# Designing a nanobody against a Rhodobacterales carrier domain

A phenylalanine sits on one of the target's helices, with leucines and a methionine nearby and acidic residues all around. The target is a carrier domain-containing protein from Rhodobacterales, possibly just one domain of it. What should a nanobody offer such a surface?

Target sequence: MKSVRSVVIDALDSTIGIRSNPVFFDALTEGRDIELVALEVDSLTRFETLMQIEEALDIEIDDDEMMAQETLDGLIRYVEALAGRTAEVDA

Starting nanobody: QVQLVESGGGLVQAGDSLRLACAASGITSSIRAIGWFRQAPGKEREYIARIRVKDDRAYYADSVKGRYTISRDNAKNTAYLQMNSLKPEDTANYYCAAFAKFVDGGEVSYGLYWGQGTQVTVSS

Every structure and outcome here is computed, and none is measured in a laboratory. Numbering runs sequentially along each chain, without an antibody scheme. Each step substitutes binder residues in the working design, the best so far, and is judged against it.

## Step 1. Can tyrosines replace basic residues?

In CDR2, p.Arg52Tyr removes salt bridges to target Glu54 and Glu60. In CDR3, p.Lys101Tyr removes one to target Glu55.

Prediction: The pair is strongly deleterious.

Tyr52 hydrogen-bonds to Glu54 and meets target Met51, while Tyr101 rests on Glu55. Neutral rings probably compensate poorly for lost charge pairing, though the blame cannot be divided.

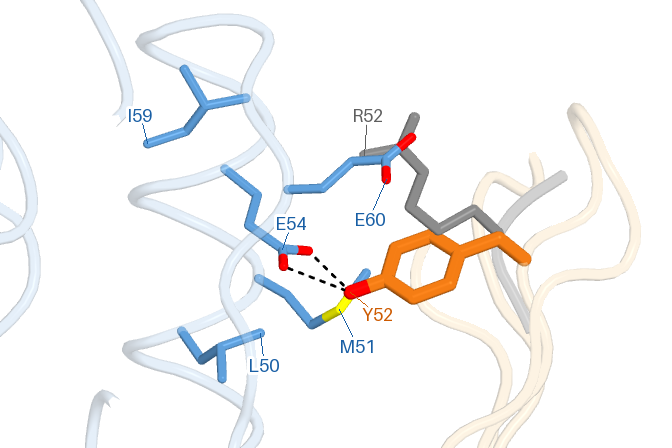
Binder p.Arg52Tyr, old side chain gray and new orange, with target Met51, Glu54 and Glu60 in blue. Each close-up shows one of several predicted models, with close polar atoms joined by dashes; some don't hold up in repeat predictions, and the text doesn't count them.

## Step 2. What if tyrosines become small and polar?

The substitutions are p.Tyr59Asn in CDR2, where the ring lies against target Asp63, and p.Tyr110Ser in CDR3, where it covers target Gln52 and Glu55.

Prediction: Together they destabilize the complex.

Both replacements only graze the target, and binder Arg52 loses its bridge to target Glu60. The shorter side chains likely leave too much surface uncovered.

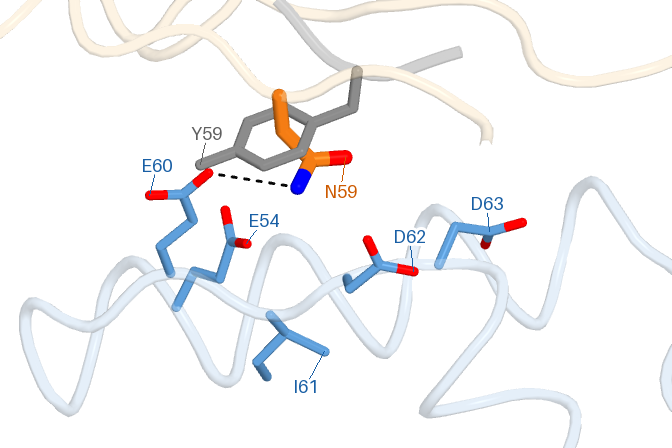
Binder p.Tyr59Asn beside target Ile61, Asp62 and Asp63.

## Step 3. Does arginine suit CDR3?

Binder Lys101 pairs with target Glu55, and Tyr110 touches both that glutamate and Gln52. We apply p.Lys101Arg and p.Tyr110Arg.

Prediction: Binding is greatly impaired.

Arg101 preserves the salt bridge, but Arg110 touches only Gln52, and binder Arg52 releases target Glu60. Added positive charge apparently needs the right geometry, even on an acidic surface.

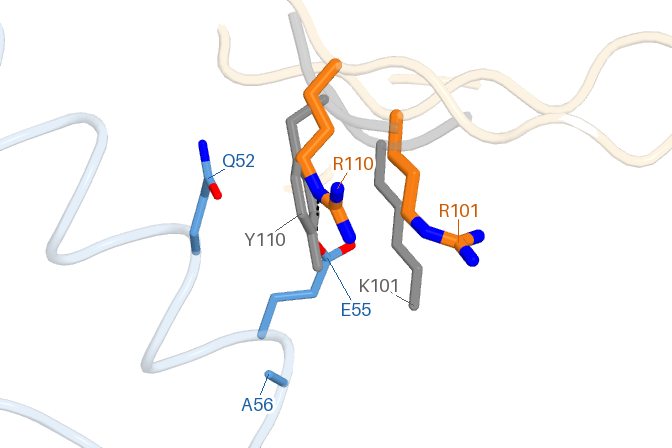
Binder p.Lys101Arg and p.Tyr110Arg with target Gln52, Glu55 and Ala56.

## Step 4. How do hydrophobic substitutions fare in the center?

CDR2's Arg50 lies across target Phe47, Leu50 and Met51, bridges Glu54 and Asp63, and hydrogen-bonds to the Ile61 backbone. CDR3's Phe99 meets target Phe47, Met51 and Gln52. The step combines p.Arg50Phe and p.Phe99Ile.

Prediction: This variant underperforms badly in silico.

The binder cannot be placed reliably, so new contacts are unknown. Losing a central charge and ring together may be too disruptive.

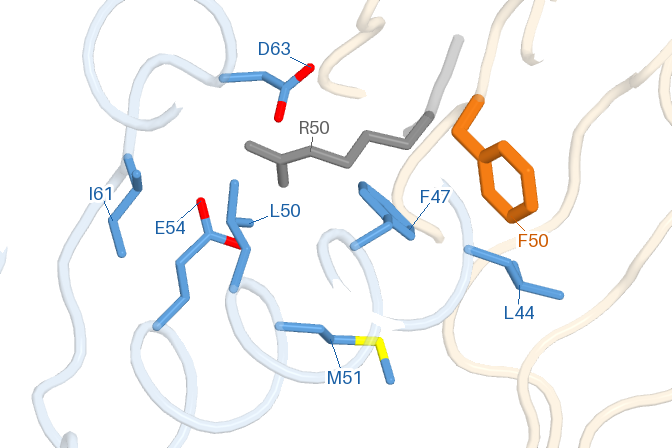
Binder p.Arg50Phe among target Phe47, Met51, Glu54 and Asp63.

## Step 5. Can leucine stand in for tyrosine?

Alone, p.Tyr110Leu replaces the ring spanning target Gln52 and Glu55.

Prediction: The substitution is very harmful.

Leu110 retains Gln52 but misses Glu55, as serine and arginine did, although binder Phe99 now touches that glutamate. Tyrosine's broad ring and polar tip seem better suited to this polar stretch of helix.

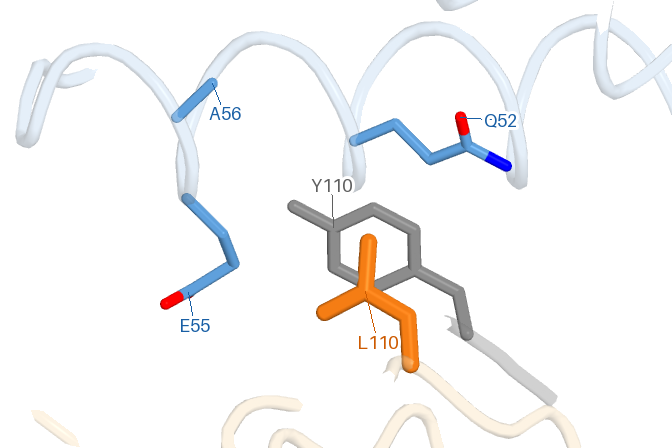
Binder p.Tyr110Leu next to target Gln52 and Glu55.

## Step 6. What happens when CDR1 and CDR2 are trimmed?

With p.Arg32Gly, CDR1 gives up a salt bridge to target Glu55, while p.Tyr59Val takes the ring off target Asp63.

Prediction: The combination impairs binding.

Gly32 makes no lasting contact, and Val59 touches target Glu60 instead. Binder Tyr47 also loses hydrogen bonds to target Ser43 and Asp63, so the cost may extend to neighbors.

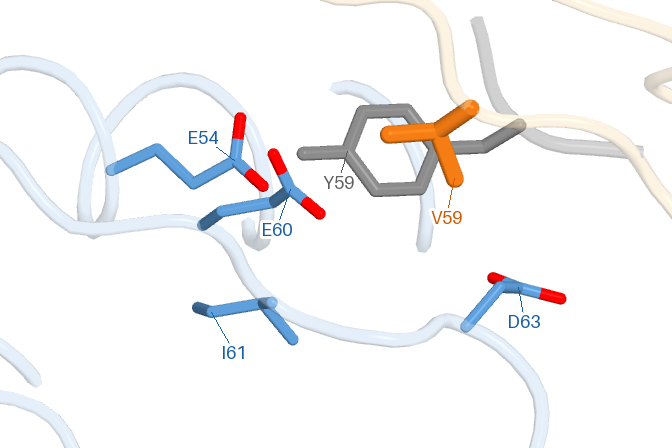
Binder p.Tyr59Val near target Glu60 and Asp63.

## Step 7. What about a methyl gained and a charge removed?

In CDR1, p.Gly35Ala changes a residue that scarcely reaches target Phe47. In CDR2, p.Asp55Gly removes an acid close to target Glu60.

Prediction: The pair is beneficial, and both substitutions enter the working design.

Ala35 sits against Phe47, and Gly55 stays clear of the target. Binder Arg52 takes over the hydrogen bond to target Ile61 from Arg50. Closer packing, reduced repulsion or both could explain the gain.

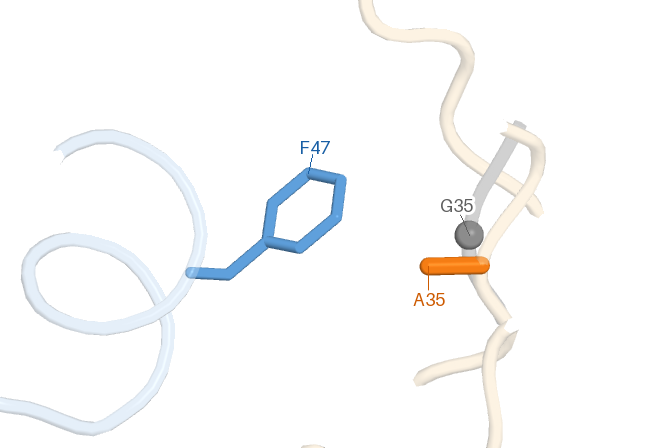
Binder p.Gly35Ala facing target Phe47.

## Step 8. Is there room for larger hydrophobic residues?

Binder Ala33 touches target Met51, and CDR3's Leu112 touches target Leu44, Phe47 and Glu48. We introduce p.Ala33Val and p.Leu112Phe.

Prediction: The complex is destabilized.

Val33 keeps Met51, but Phe112 loses Leu44, and binder Arg52 lets go of target Glu54 and Ile61. Extra bulk may disturb the fit.

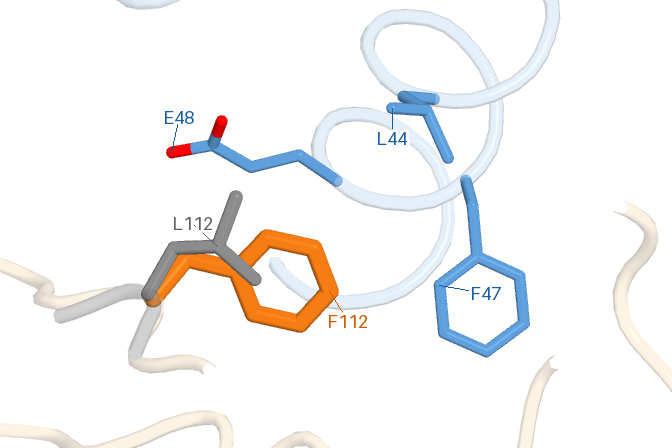
Binder p.Leu112Phe with target Leu44, Phe47 and Glu48.

## Step 9. What do proline and glutamate bring?

Here p.Ala35Pro alters a contact with target Phe47, and p.Gly111Glu alters a CDR3 position with no persistent target partner.

Prediction: The variant outperforms in silico and becomes the working design.

Pro35 stays against Phe47, binder Framework Phe37 leaves it, and Glu111 remains unengaged. The contacts do not explain the gain. Either substitution might help by restricting backbone motion.

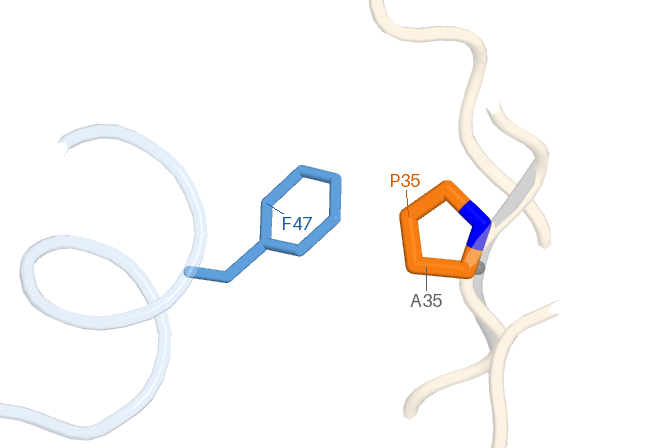
Binder p.Ala35Pro alongside target Phe47.

## Step 10. How do conservative exchanges behave?

CDR2's Arg57 now only brushes target Glu60, and Leu112 meets target Leu44 and Glu48. The substitutions are p.Arg57Lys and p.Leu112Met.

Prediction: Their joint effect is deleterious.

Lys57 forms a salt bridge with Glu60, yet Met112 trades Leu44 for target Phe47. As with phenylalanine at 112, leaving Leu44 may be costly.

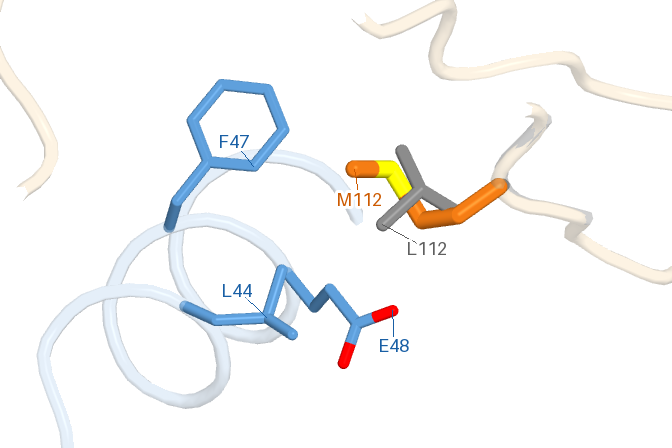
Binder p.Leu112Met beside target Leu44, Phe47 and Glu48.

## Step 11. Arginine or lysine at position 50?

The lone substitution p.Arg50Lys changes a residue that lies against target Phe47 and bridges Glu54 and Asp63.

Prediction: Binding improves, and Lys50 is carried forward.

Lysine keeps Phe47 and Asp63 but releases Glu54. Binder Arg52, Lys54 and Arg57 gain salt bridges to target Asp63, Asp58 and Glu60, respectively. The slimmer side chain plausibly lets CDR2 settle against these acids.

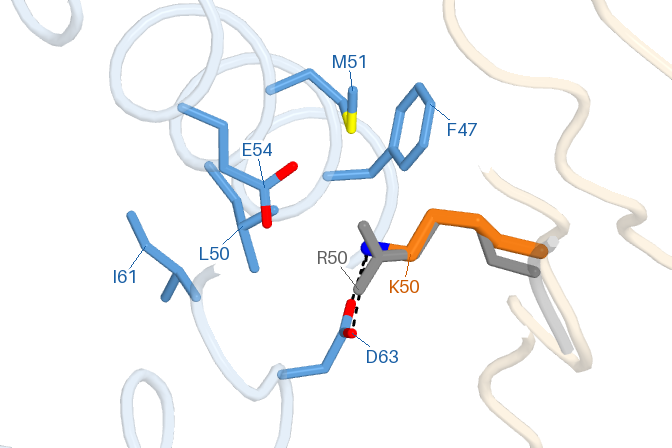
Binder p.Arg50Lys among target Phe47, Glu54 and Asp63.

## Step 12. What if arginine returns alongside a CDR3 substitution?

Binder Lys50 contacts target Phe47 and Asp63, whereas Phe102 has no regular partner. We combine p.Lys50Arg with p.Phe102Leu.

Prediction: This combination is harmful.

Arg50 holds the same partners, and Leu102 finds none. Binder Arg52 and Lys54 lose their bridges to target Asp63 and Asp58. This partly reverses the previous step, suggesting that position 50 organizes its neighbors.

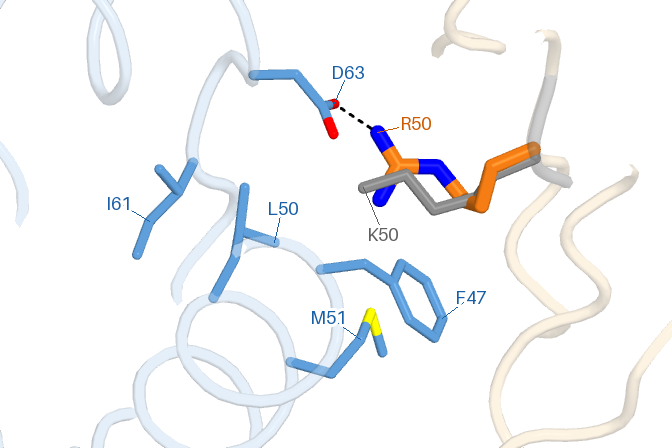
Binder p.Lys50Arg with target Phe47 and Asp63.

## Step 13. How much does the charge at 101 matter?

Binder Lys101 forms a salt bridge with target Glu55 and a hydrogen bond to its backbone. Enter p.Lys101Thr.

Prediction: The effect is about neutral, and the working design keeps lysine.

Thr101 touches Glu55 without either bond. The charge seems dispensable, perhaps because binder Arg32 pairs with the same glutamate. That makes Arg52 the likelier loss in step 1.

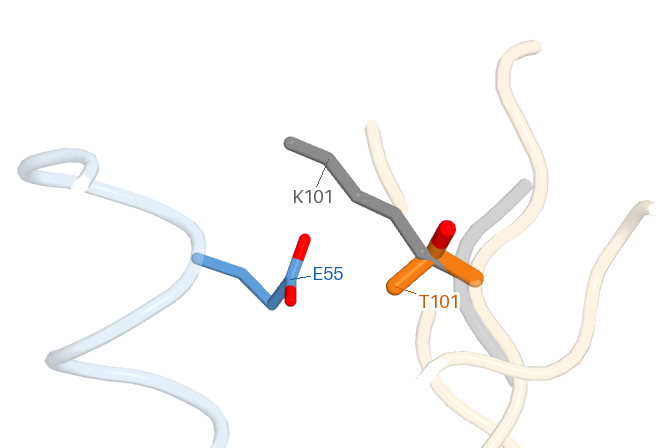
Binder p.Lys101Thr next to target Glu55.

## Step 14. Can polar residues replace CDR2's lysines?

Binder Lys50 touches target Phe47 and bridges Asp63, while Lys54 bridges target Asp58. They undergo p.Lys50Tyr and p.Lys54Gln.

Prediction: The pair severely destabilizes the complex.

Tyr50 meets target Phe47 and Met51 and hydrogen-bonds to Glu54, but Gln54 disengages. Binder Arg52 also loses its bonds to target Glu60, Ile61 and Asp63. This acidic region probably needs cationic partners.

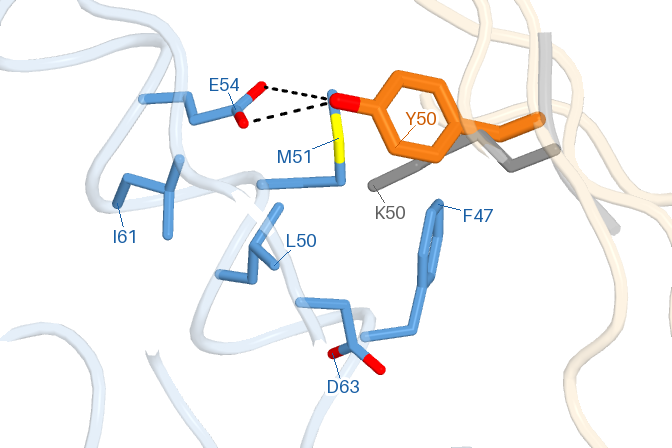
Binder p.Lys50Tyr among target Phe47, Met51, Glu54 and Asp63.

## Step 15. Does position 99 need a ring?

By itself, p.Phe99Ile changes the side chain spanning target Phe47, Met51 and Gln52.

Prediction: Isoleucine is highly deleterious.

It retains only Met51, and binder Arg32 and Lys50 lose their bridges to target Glu55 and Asp63. A branched side chain apparently cannot reproduce the ring's reach, which may also help explain step 4.

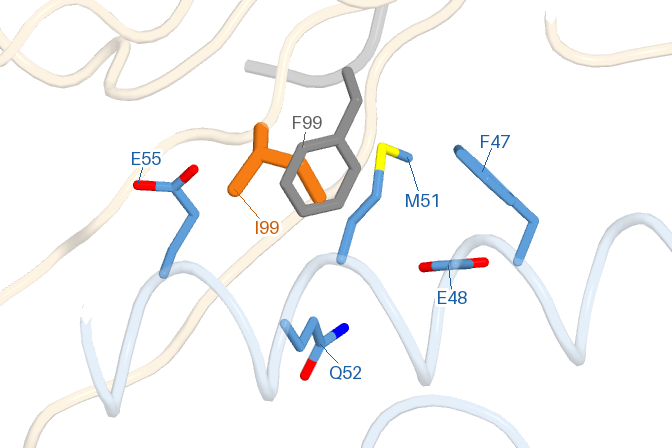
Binder p.Phe99Ile facing target Phe47, Met51 and Gln52.

## Step 16. Can histidines partner a glutamate?

Binder Arg32 and Lys101 both form salt bridges with target Glu55. We make p.Arg32His and p.Lys101His.

Prediction: The variant underperforms in silico.

Both histidines hydrogen-bond to Glu55, but histidine is mostly uncharged at neutral pH. Since Thr101 was tolerated, losing Arg32, or both charges together, is the likelier problem.

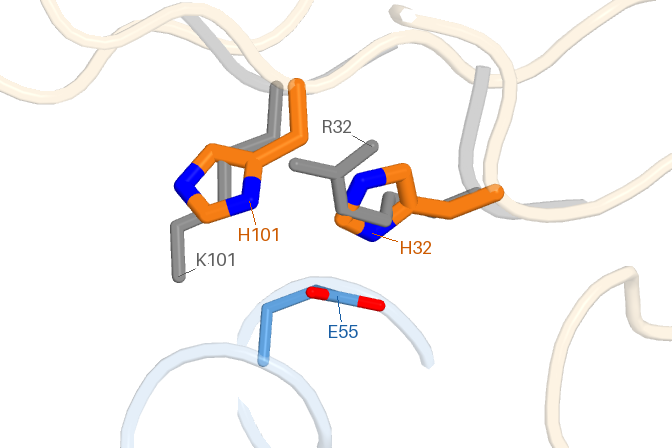
Binder p.Arg32His and p.Lys101His around target Glu55.

## Step 17. Do tyrosines suit the flanks?

The substitution p.Arg57Tyr removes a salt bridge to target Glu60, and p.Leu112Tyr alters contacts with target Leu44 and Glu48.

Prediction: Binding suffers a large impairment.

Tyr57 hydrogen-bonds to target Asp62 and Asp63, while binder Arg52 loses Asp63. Tyr112 exchanges Leu44 for target Phe47. Lost charge pairing and displaced packing could both contribute.

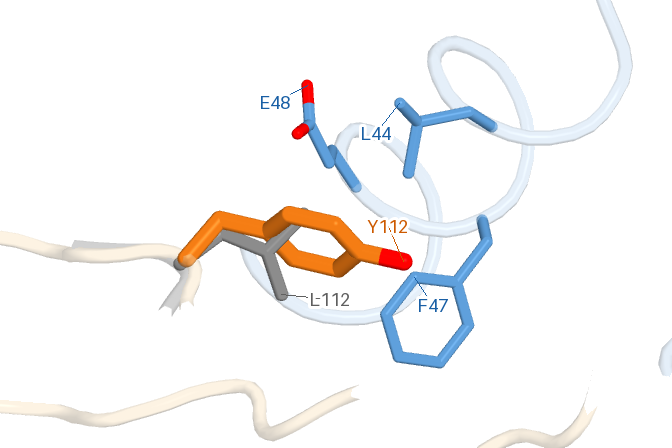
Binder p.Leu112Tyr with target Leu44, Phe47 and Glu48.

## Step 18. What do asparagine and leucine do here?

Binder Arg57 pairs with target Glu60, and Phe99 covers target Phe47, Met51 and Gln52. The step applies p.Arg57Asn and p.Phe99Leu.

Prediction: The pair is markedly harmful.

The binder shifts position, Asn57 hardly reaches Glu60, and Leu99 keeps Met51 and Gln52 but misses Phe47. As with isoleucine, losing the aromatic contact probably contributes.

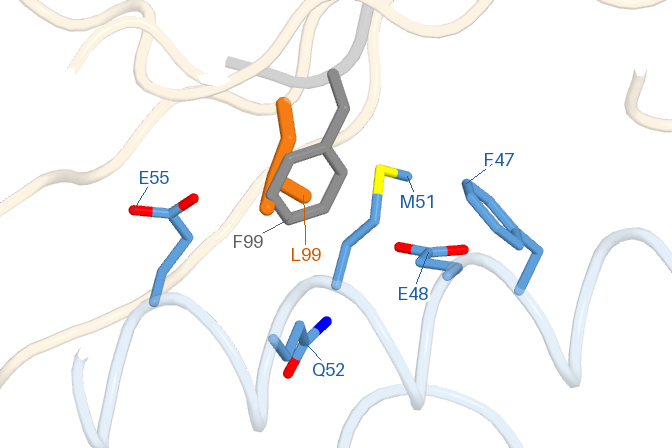
Binder p.Phe99Leu beside target Phe47, Met51 and Gln52.

## Step 19. What about tyrosine at 52 with tryptophan at 99?

Binder Arg52 bridges target Glu54, Glu60 and Asp63 and hydrogen-bonds to the Ile61 backbone. Phe99 meets target Phe47, Met51 and Gln52. We try p.Arg52Tyr with p.Phe99Trp.

Prediction: The complex is strongly destabilized.

Tyr52 hydrogen-bonds to Glu54 but forms no salt bridges. Trp99 hydrogen-bonds to target Glu55 and loses Phe47, suggesting that an aromatic ring must also be the right size.

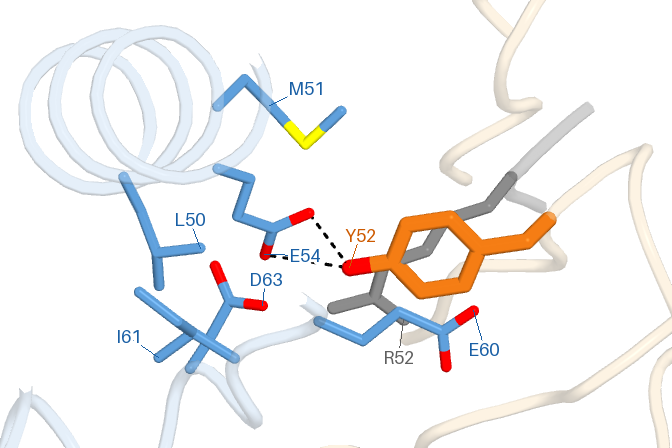
Binder p.Arg52Tyr near target Glu54, Glu60 and Asp63.

## What does this target want?

The best design comes from step 11 and carries p.Gly35Pro, p.Arg50Lys, p.Asp55Gly and p.Gly111Glu. It far outperforms the starting nanobody in silico, with a confidently modelled interface.

Final nanobody: QVQLVESGGGLVQAGDSLRLACAASGITSSIRAIPWFRQAPGKEREYIAKIRVKGDRAYYADSVKGRYTISRDNAKNTAYLQMNSLKPEDTANYYCAAFAKFVDGGEVSYELYWGQGTQVTVSS

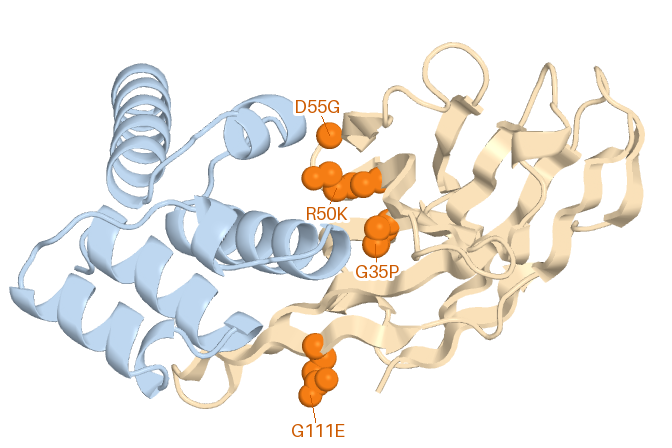
The final complex, target pale blue and binder pale orange, with side chains that differ from the start as orange spheres.

The predictions favor a closely fitted hydrophobic center. Binder Pro35, Tyr47, Lys50 and Phe99 surround target Phe47, while binder Phe37, Leu112 and Trp114 cover target Leu44. Tyr110 spans target Gln52 and Glu55. Single substitutions support phenylalanine at 99 and tyrosine at 110, whereas the case for leucine at 112 rests on paired ones.

Around that center, they favor well-placed positive charge: binder Lys50 for target Asp63, Arg52 for Glu54, Glu60 and Asp63, Lys54 for Asp58, Arg57 for Glu60, and Arg32 for Glu55. Binder Tyr47 and Tyr59 add hydrogen bonds to target Asp63 and Asp64, and position 101 tolerates threonine.

They argue against neutralizing CDR2's basic residues, shrinking the tyrosines at 59 and 110, or enlarging position 112, and tentatively against an acid at binder position 55. A new salt bridge or hydrogen bond is no guarantee of better predicted binding when existing packing is lost along the way.